User: The target is cytokinin riboside 5'-monophosphate phosphoribohydrolase from Candidatus Lambdaproteobacteria, and the binder is a 69-residue minibinder.

Target sequence: MKRVCVFCGSAMGTRPEFEGWALSIGSWIAENGFGLVYGGASVGLMGVLANACLTQGGQVTGVIPKHLAKEEIVHPGLQNLLEVDNMFDRKSIMLKYSDLFVVLPGGFGTLDELFEVVTLAQLKQHDKPVILFNGEGFFDPLLMQLNQMVVSGFIKEKYLALLHIAKDLQSLFALIRKHSGPQS

Starting design: DRSLARRIMLLIYRLMTKMNRKEAIEFLRGLAKKFEGLAKQGGDDSADYRKVARRLRRLAENYEKAREQ

Predicted structure:
């Protein structure tokens, strides 16, 4: 079974589209025979994503730091909950257990996770696809900043290709299928 | 979203955010029973209510199994 790792916010955000995307993506992952790997919390978009996946009978693995378990509300309904010692181990285990990464709207924690996996791909420490879900242009300012970094010589243009961009749910699901290979 | 069942599930997920395992199971099963009753009334929304009830029972079942992590 291939596993999709999803990075997303621990808040709901201000627009109904955010939770709708989390629901659709969580449901789709389960319906298409993928497992879900995520941060393990029950709050925000993370909670919607996990519950949508579970509601469709999907396999869900959460990875949560021991010290953050009391500050984040640990999801009480997961089949697999992996408690780790720190944020470095959290990111390492999520990378190891996953076949590809999808990034949804979120805050600093989401960007930390995004840049961890993109940087490691740049350093050739993995070859797993990274997909940024840019629904309604949410990440347009980030993409503009990355392009400025390319123009200014801090990022080689070829490394932007490590980040696949999905503009909507159909594009996202097509990219997941394209990069996941045959389901076992 | 266009589906009534989808909108109902999103509201339910929001309500579950801070529930512990026991609270969530009781909540989901109680709501499932209510939606099963609404579906039996045969209104235009009966198919959506059956879908919600089935989803709530499946989610409760998964929460019940999630003890030994």
């Amino acid at each position: 079974m291939k596993r999709v790792c999803v990075f997303c916010g621990s808040a709901m955000g201000t627009r109904p589209e955010f939770e709708g995307w989390a629901l659709s993506i969580g449901s789709w992952i389960a319906e298409n025979g993928f497992g879900l790997v995520y941060g393990g919390a029950s709050v925000g978009l993370m909670g919607v994503l996990a519950n949508a996946c579970l509601t469709q009978g999907g396999q869900v693995t959460g990875v949560i730091p021991k010290h953050l378990a009391k500050e984040e509300i640990v999801h009480p309904g997961l089949q697999n909950l992996l408690e780790v010692d720190n944020m470095f181990d959290r990111k390492s285990i999520m990378l190891k257990y996953s076949d590809l990464f999808v990034v949804l709207p979120g805050g600093f924690g989401t960007l930390d996770e995004l840049f961890e996996v993109v940087t490691l791909a740049q350093l050739k420490q993995h070859d797993k696809p990274v997909i940024l879900f840019n629904g309604e242009g949410f990440f347009d300012p980030l993409l503009m900043q990355l392009n400025q970094m390319v123009v200014s010589g801090f990022i080689k243009e070829k490394y932007l290709a490590l980040l696949h961009i999905a503009k909507d749910l159909q594009s996202l699901f097509a990219l997941i299928r394209k990069h996941s290979g045959p389901q076992s | 979203d266009r589906s009534l069942a989808r909108r109902i599930m999103l509201l339910i997920y929001r309500l579950m955010t801070k529930m512990n395992r026991k609270e969530a199971i009781e909540f989901l099963r109680g709501l499932a029973k209510k939606f099963e009753g609404l579906a039996k009334q045969g209104g235009d929304d009966s198919a959506d209510y059956r879908k919600v009830a089935r989803r709530l029972r499946r989610l409760a079942e998964n929460y019940e199994k999630a003890r030994e992590q």

How does the design sit?

Expert: Every structure and binding outcome here is a prediction, with no affinity measurement behind it. The binder's first helix, including Arg6, Leu10, Tyr13, Arg14 and Thr17, lies across target helices and adjoining loops. Its third helix, including Arg55, Arg58, Leu59, Asn62 and Tyr63, meets the target around Leu54, Thr55 and His75. This is our initial working design.

User: Is A66G with R67P something I'd regret ordering?

Expert: Probably; predicted binding gets far worse. Binder Ala66 rests against target Gly77 and Leu78, whereas glycine only grazes Leu78. Pro67 adds packing on Leu78, where arginine has no stable contact. Lost bulk or altered backbone flexibility could be responsible.

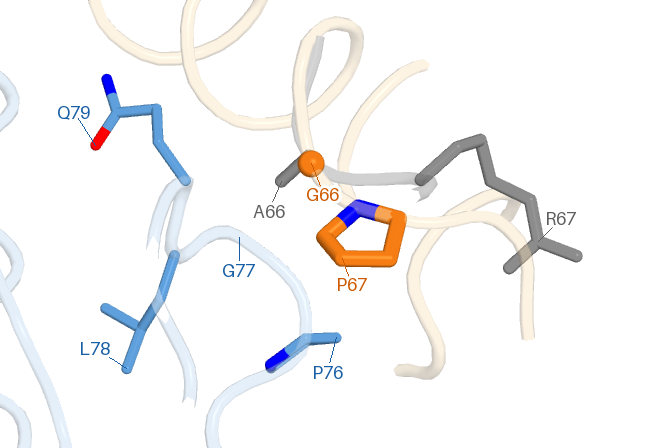
A66G and R67P near target Gly77 and Leu78, with old side chains gray, new ones orange and target residues blue. Each close-up shows one of several predicted models, with close polar atoms joined by dashes; the description keeps to bonds found in a majority of the models.

User: Label Y13F with N62A as a binding gain, loss or neutral.

Expert: A large predicted loss, with no reliable pose. Binder Tyr13 nestles among target Leu23, Val48, Asn51 and Ala52 and hydrogen-bonds to Thr55, while binder Asn62 bonds to target Leu54's backbone. The mutations strip the polar groups from both, so either could matter.

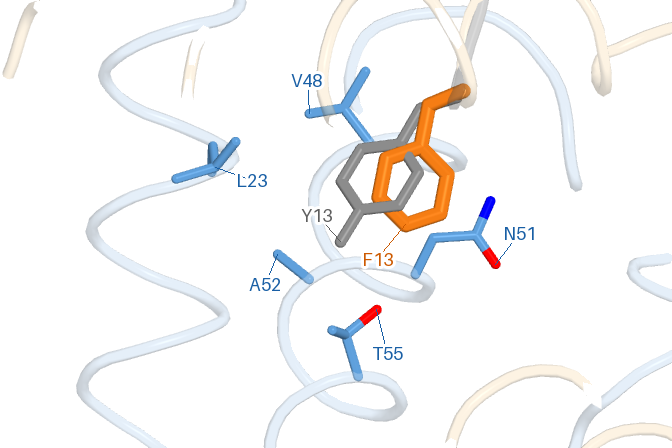
Y13F overlaid on the earlier pose, near target Leu23, Val48 and Thr55.

User: True or false: Y13F with R55G changes binding very little.

Expert: False; modelled binding deteriorates sharply, and the binder's placement becomes uncertain. Binder Tyr13's hydroxyl and Arg55's side chain both touch target Thr55, and both disappear. Y13F recurring makes the hydroxyl a suspect, though it isn't isolated.

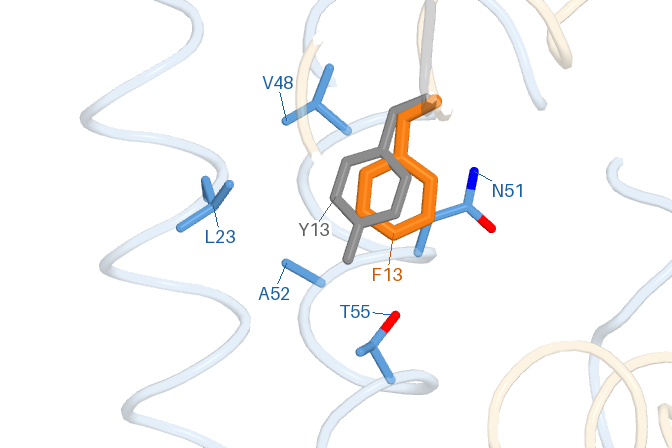
Y13F overlaid on the earlier pose, beside target Asn51, Ala52 and Thr55.

User: Would I regret R55Y with L59R?

Expert: Probably; expected binding is much weaker, with no dependable arrangement to inspect. In the working design, Arg55 leans on target Thr55 and Leu59 on target Leu54. Putting a charge into that leucine pairing may be costly.

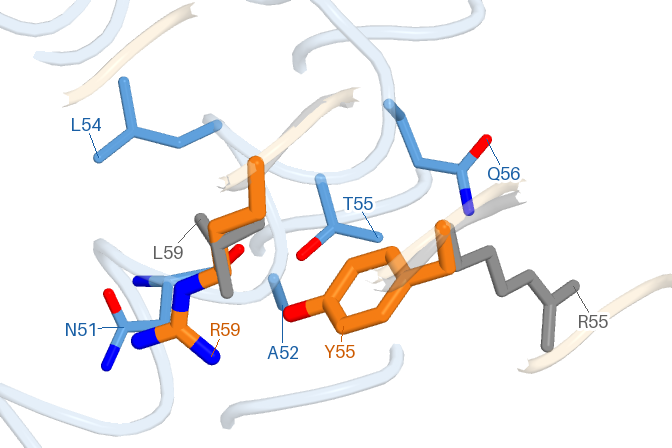
R55Y and L59R overlaid on the earlier pose, near target Leu54 and Thr55.

User: Gain, loss or neutral for Y13W with R58E?

Expert: A large computed loss, and the docking is unresolved. Tryptophan is bulkier than binder Tyr13 and lacks the hydroxyl that reaches target Thr55. Glutamate shortens binder Arg58, which lies against target Thr55 and Gln56, and reverses its charge. Either might disrupt the fit.

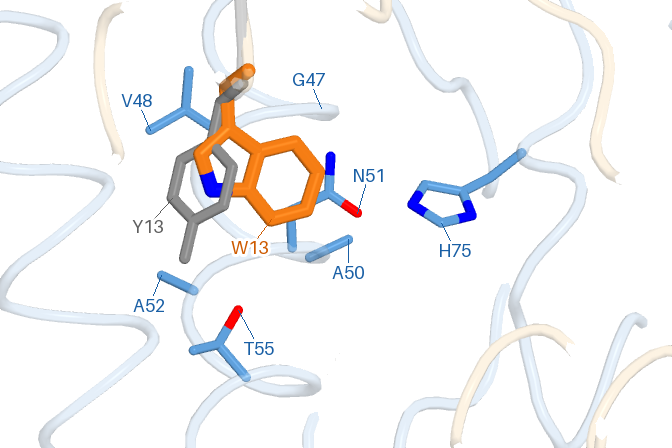
Y13W overlaid on the earlier pose, near target Val48, Asn51 and Thr55.

User: True or false: T17Q with N62A leaves binding about the same.

Expert: False; predicted binding falls steeply, without a trustworthy pose. Binder Thr17 touches target Val43 and bonds through its backbone to Ser42; glutamine lengthens that side chain. Ala62 again cannot bond to target Leu54 as asparagine does, a plausible shared cause with the earlier N62A trial.

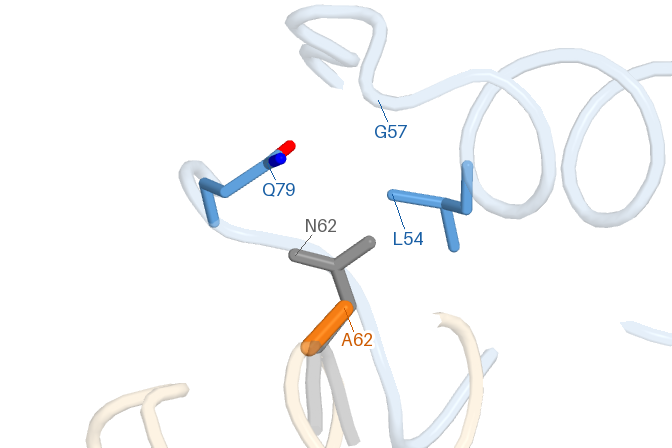
N62A overlaid on the earlier pose, near target Leu54, Gly57 and Gln79.

User: Is T17H with Y63L an order I'd regret?

Expert: Probably; modelled binding is far worse, and no convincing complex forms. Binder Tyr63 hydrogen-bonds to target Asn51 and His75 and covers Pro76 and Gly77. Leucine offers neither ring nor hydroxyl, though histidine might also crowd the target's Ser42 loop.

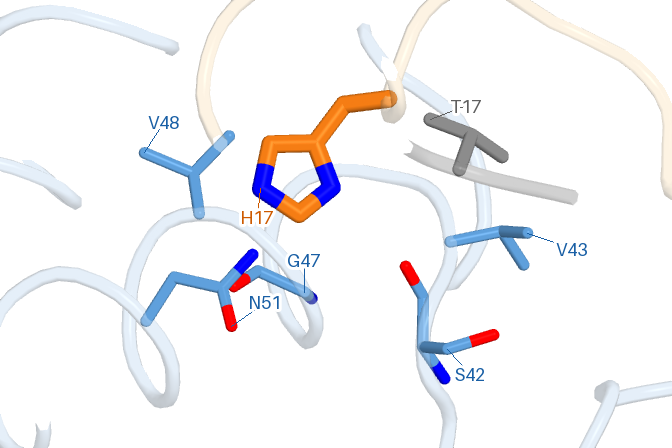
T17H near target Ser42, Val43 and Val48.

User: How would you label M19V with Q69L?

Expert: A large predicted loss, with the pose in doubt. Binder Met19 only brushes target Pro76, and the terminal Gln69 rests on target Gln79. Such peripheral contacts don't explain the drop.

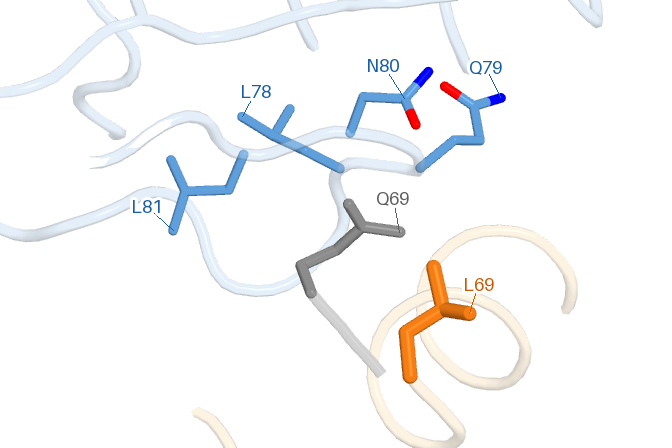
Q69L overlaid on the earlier pose, near target Leu78, Gln79 and Leu81.

User: True or false: L10N with A66V hardly affects binding.

Expert: False; computed binding deteriorates greatly, leaving no clear placement. Binder Leu10 sits against target Glu19 and Leu23, where a shorter, polar asparagine probably packs poorly. Valine also adds bulk where binder Ala66 meets target Gly77 and Leu78.

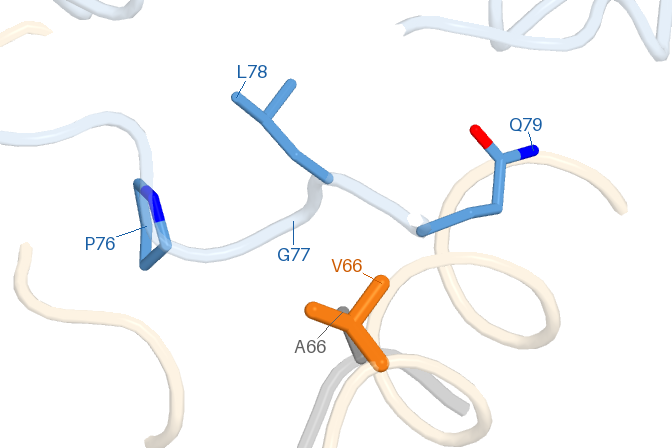
A66V overlaid on the earlier pose, near target Gly77 and Leu78.

User: Would I regret ordering R6H with K18I?

Expert: Probably; predicted binding gets worse. Binder His6 keeps arginine's contact with target Leu23 but loses its hydrogen bonds to Ser24 and Gly20's backbone. Ile18 scarcely reaches target Ile73, which lysine lies against, and binder Ala66 leaves target Leu78. The thinner interface may explain the decline.

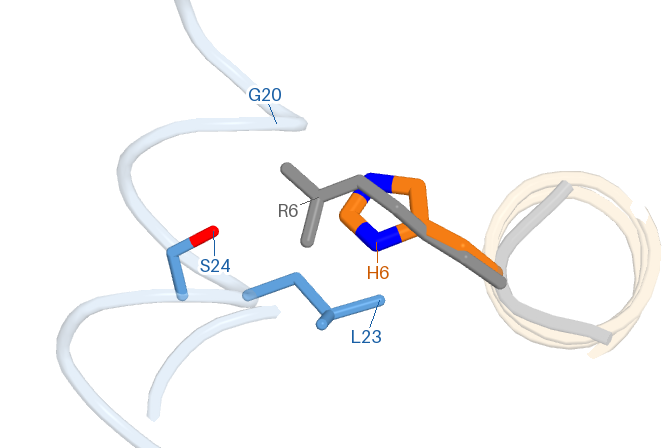
R6H near target Gly20, Leu23 and Ser24.

User: Is L10I with K18M a gain, a loss or neutral?

Expert: A predicted loss. Binder Ile10 still touches target Glu19 and Leu23, and Met18 still touches target Ile73, but binder Arg14 comes off target Met12. Altered branching or the lost charge may shift the fit; the contacts say little more.

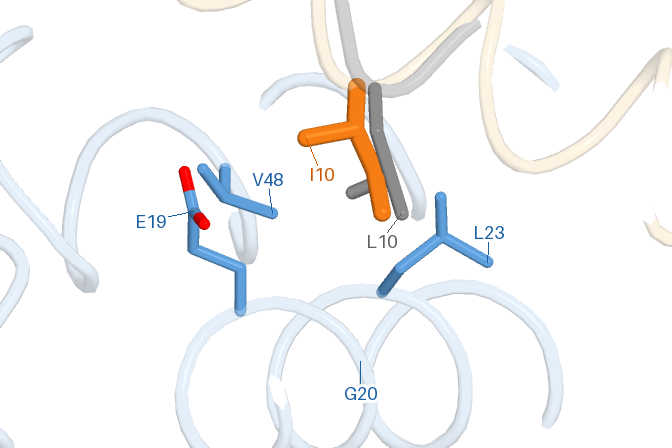
L10I near target Glu19, Leu23 and Val48.

User: True or false: T17Q with R55S makes little difference to binding.

Expert: False; expected binding is far weaker, and the pose is unreliable. Glutamine replaces binder Thr17 beside target Ser42 and Val43, while serine removes most of the arginine that touches target Thr55. Their effects can't be separated.

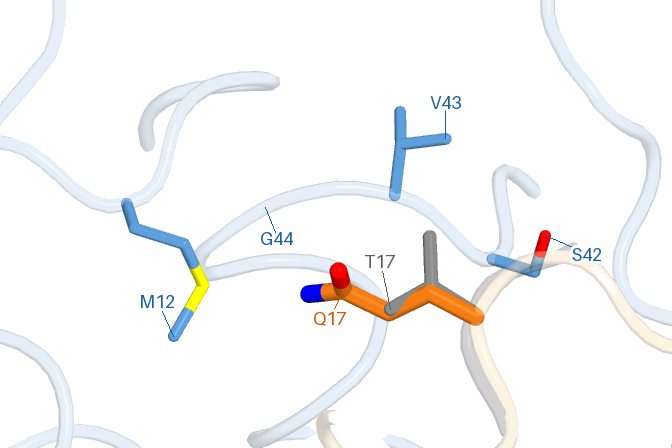
T17Q overlaid on the earlier pose, near target Ser42, Val43 and Gly44.

User: Is R6K with R21M something I'd regret?

Expert: Probably; modelled binding gets much worse, with no settled pose. Lysine keeps binder Arg6's charge but may not reproduce its bonds to target Gly20 and Ser24. Binder Arg21, in the second helix, only skims target Pro76, so any effect there could be indirect.

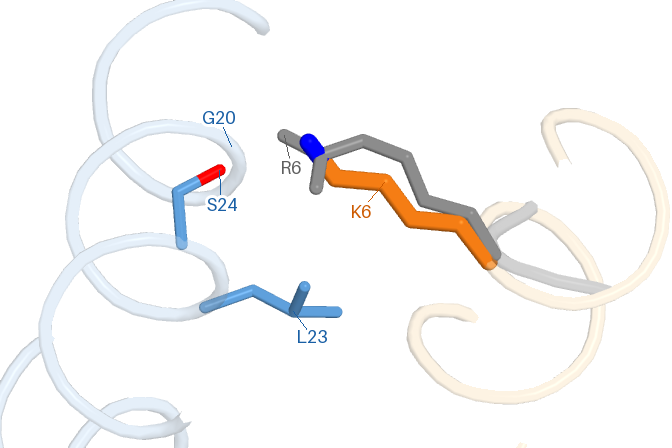
R6K overlaid on the earlier pose, near target Gly20, Leu23 and Ser24.

User: Label R55G with E68K: gain, loss or neutral?

Expert: A predicted gain, and both mutations enter the working design. Binder Gly55 gives up most of arginine's contact with target Thr55, but binder Arg58 now bonds to Thr55's backbone and touches Gly57, perhaps using the freed space. Binder Ala66 loses target Leu78. Position 68 has no lasting target contact before or after, though its charge reversal could contribute. Since R55G is tolerated here, suspicion about its earlier pairing shifts toward Y13F.

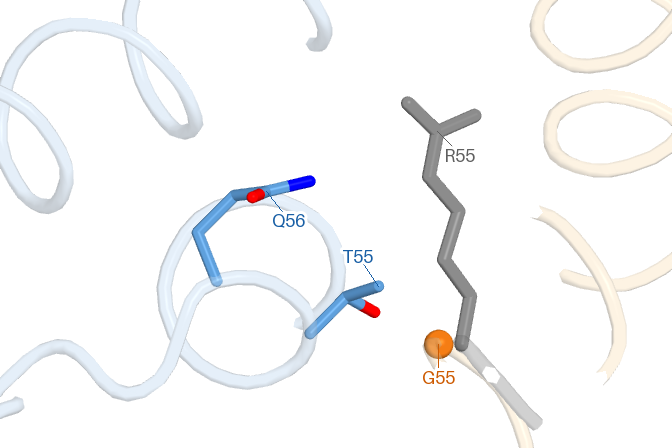
R55G near target Thr55 and Gln56.

User: True or false: compared with this working design, R6D with T17Q changes binding very little.

Expert: False; predicted binding improves, and both mutations are kept. In the preceding design, Thr17 only packs against target Val43. Gln17 retains that, bonds through its own backbone to Ser42 and reaches Gly44's backbone with a hydrogen bond. Binder Asp6 keeps target Leu23 but gives up arginine's bonds to Gly20 and Ser24, while binder Arg2 moves against Gly20 and may compensate. Neither mutation is isolated, and the earlier T17Q losses suggest its value depends on the surrounding sequence.

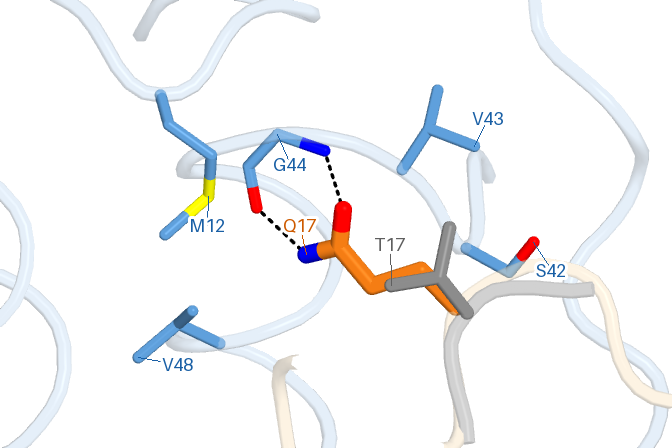
T17Q near target Ser42, Val43 and Gly44.

User: Which design is best overall?

Expert: The one carrying R6D, T17Q, R55G and E68K. It is predicted to bind far better than the start, with a confidently modelled interface in which its Arg2 hydrogen-bonds to target Gly20 and Ser24.

Final design: DRSLADRIMLLIYRLMQKMNRKEAIEFLRGLAKKFEGLAKQGGDDSADYRKVARGLRRLAENYEKARKQ

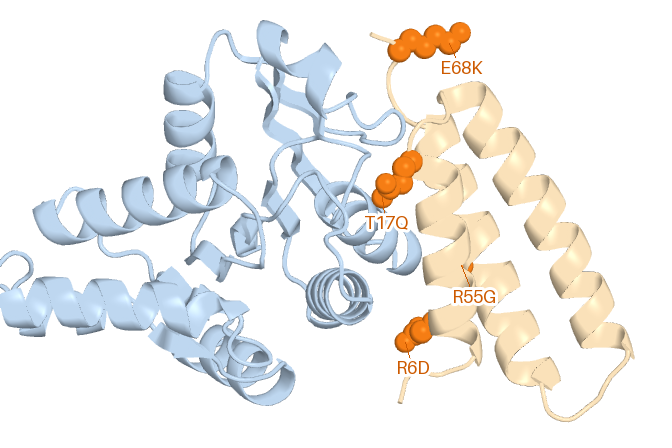
The final complex, with the target pale blue, the binder pale orange and side chains differing from the start as orange spheres.

User: What does this target want from a binder?

Expert: The predictions favor tyrosines at binder positions 13 and 63, combining ring packing with hydrogen bonds: Tyr13 among target Leu23, Val48, Asn51 and Thr55, and Tyr63 by target Asn51, His75 and Pro76. They favor leucines at 10 and 59 against target Leu23 and Leu54, Arg14 for a salt bridge to target Glu19, a long Lys18 against target Ile73, and a small Ala66 by target Gly77.

Exposed target backbone appears to suit polar partners: binder Arg2 at Gly20, Gln17 at Gly44, Asn62 at Leu54 and Arg58 at Thr55. The binder's arginines at 6 and 55 seem dispensable when neighboring arginines step in.

The predictions argue against replacing either tyrosine, removing Asn62's amide, or making those leucines polar or charged. Because every trial pairs mutations, each single-position preference remains an inference.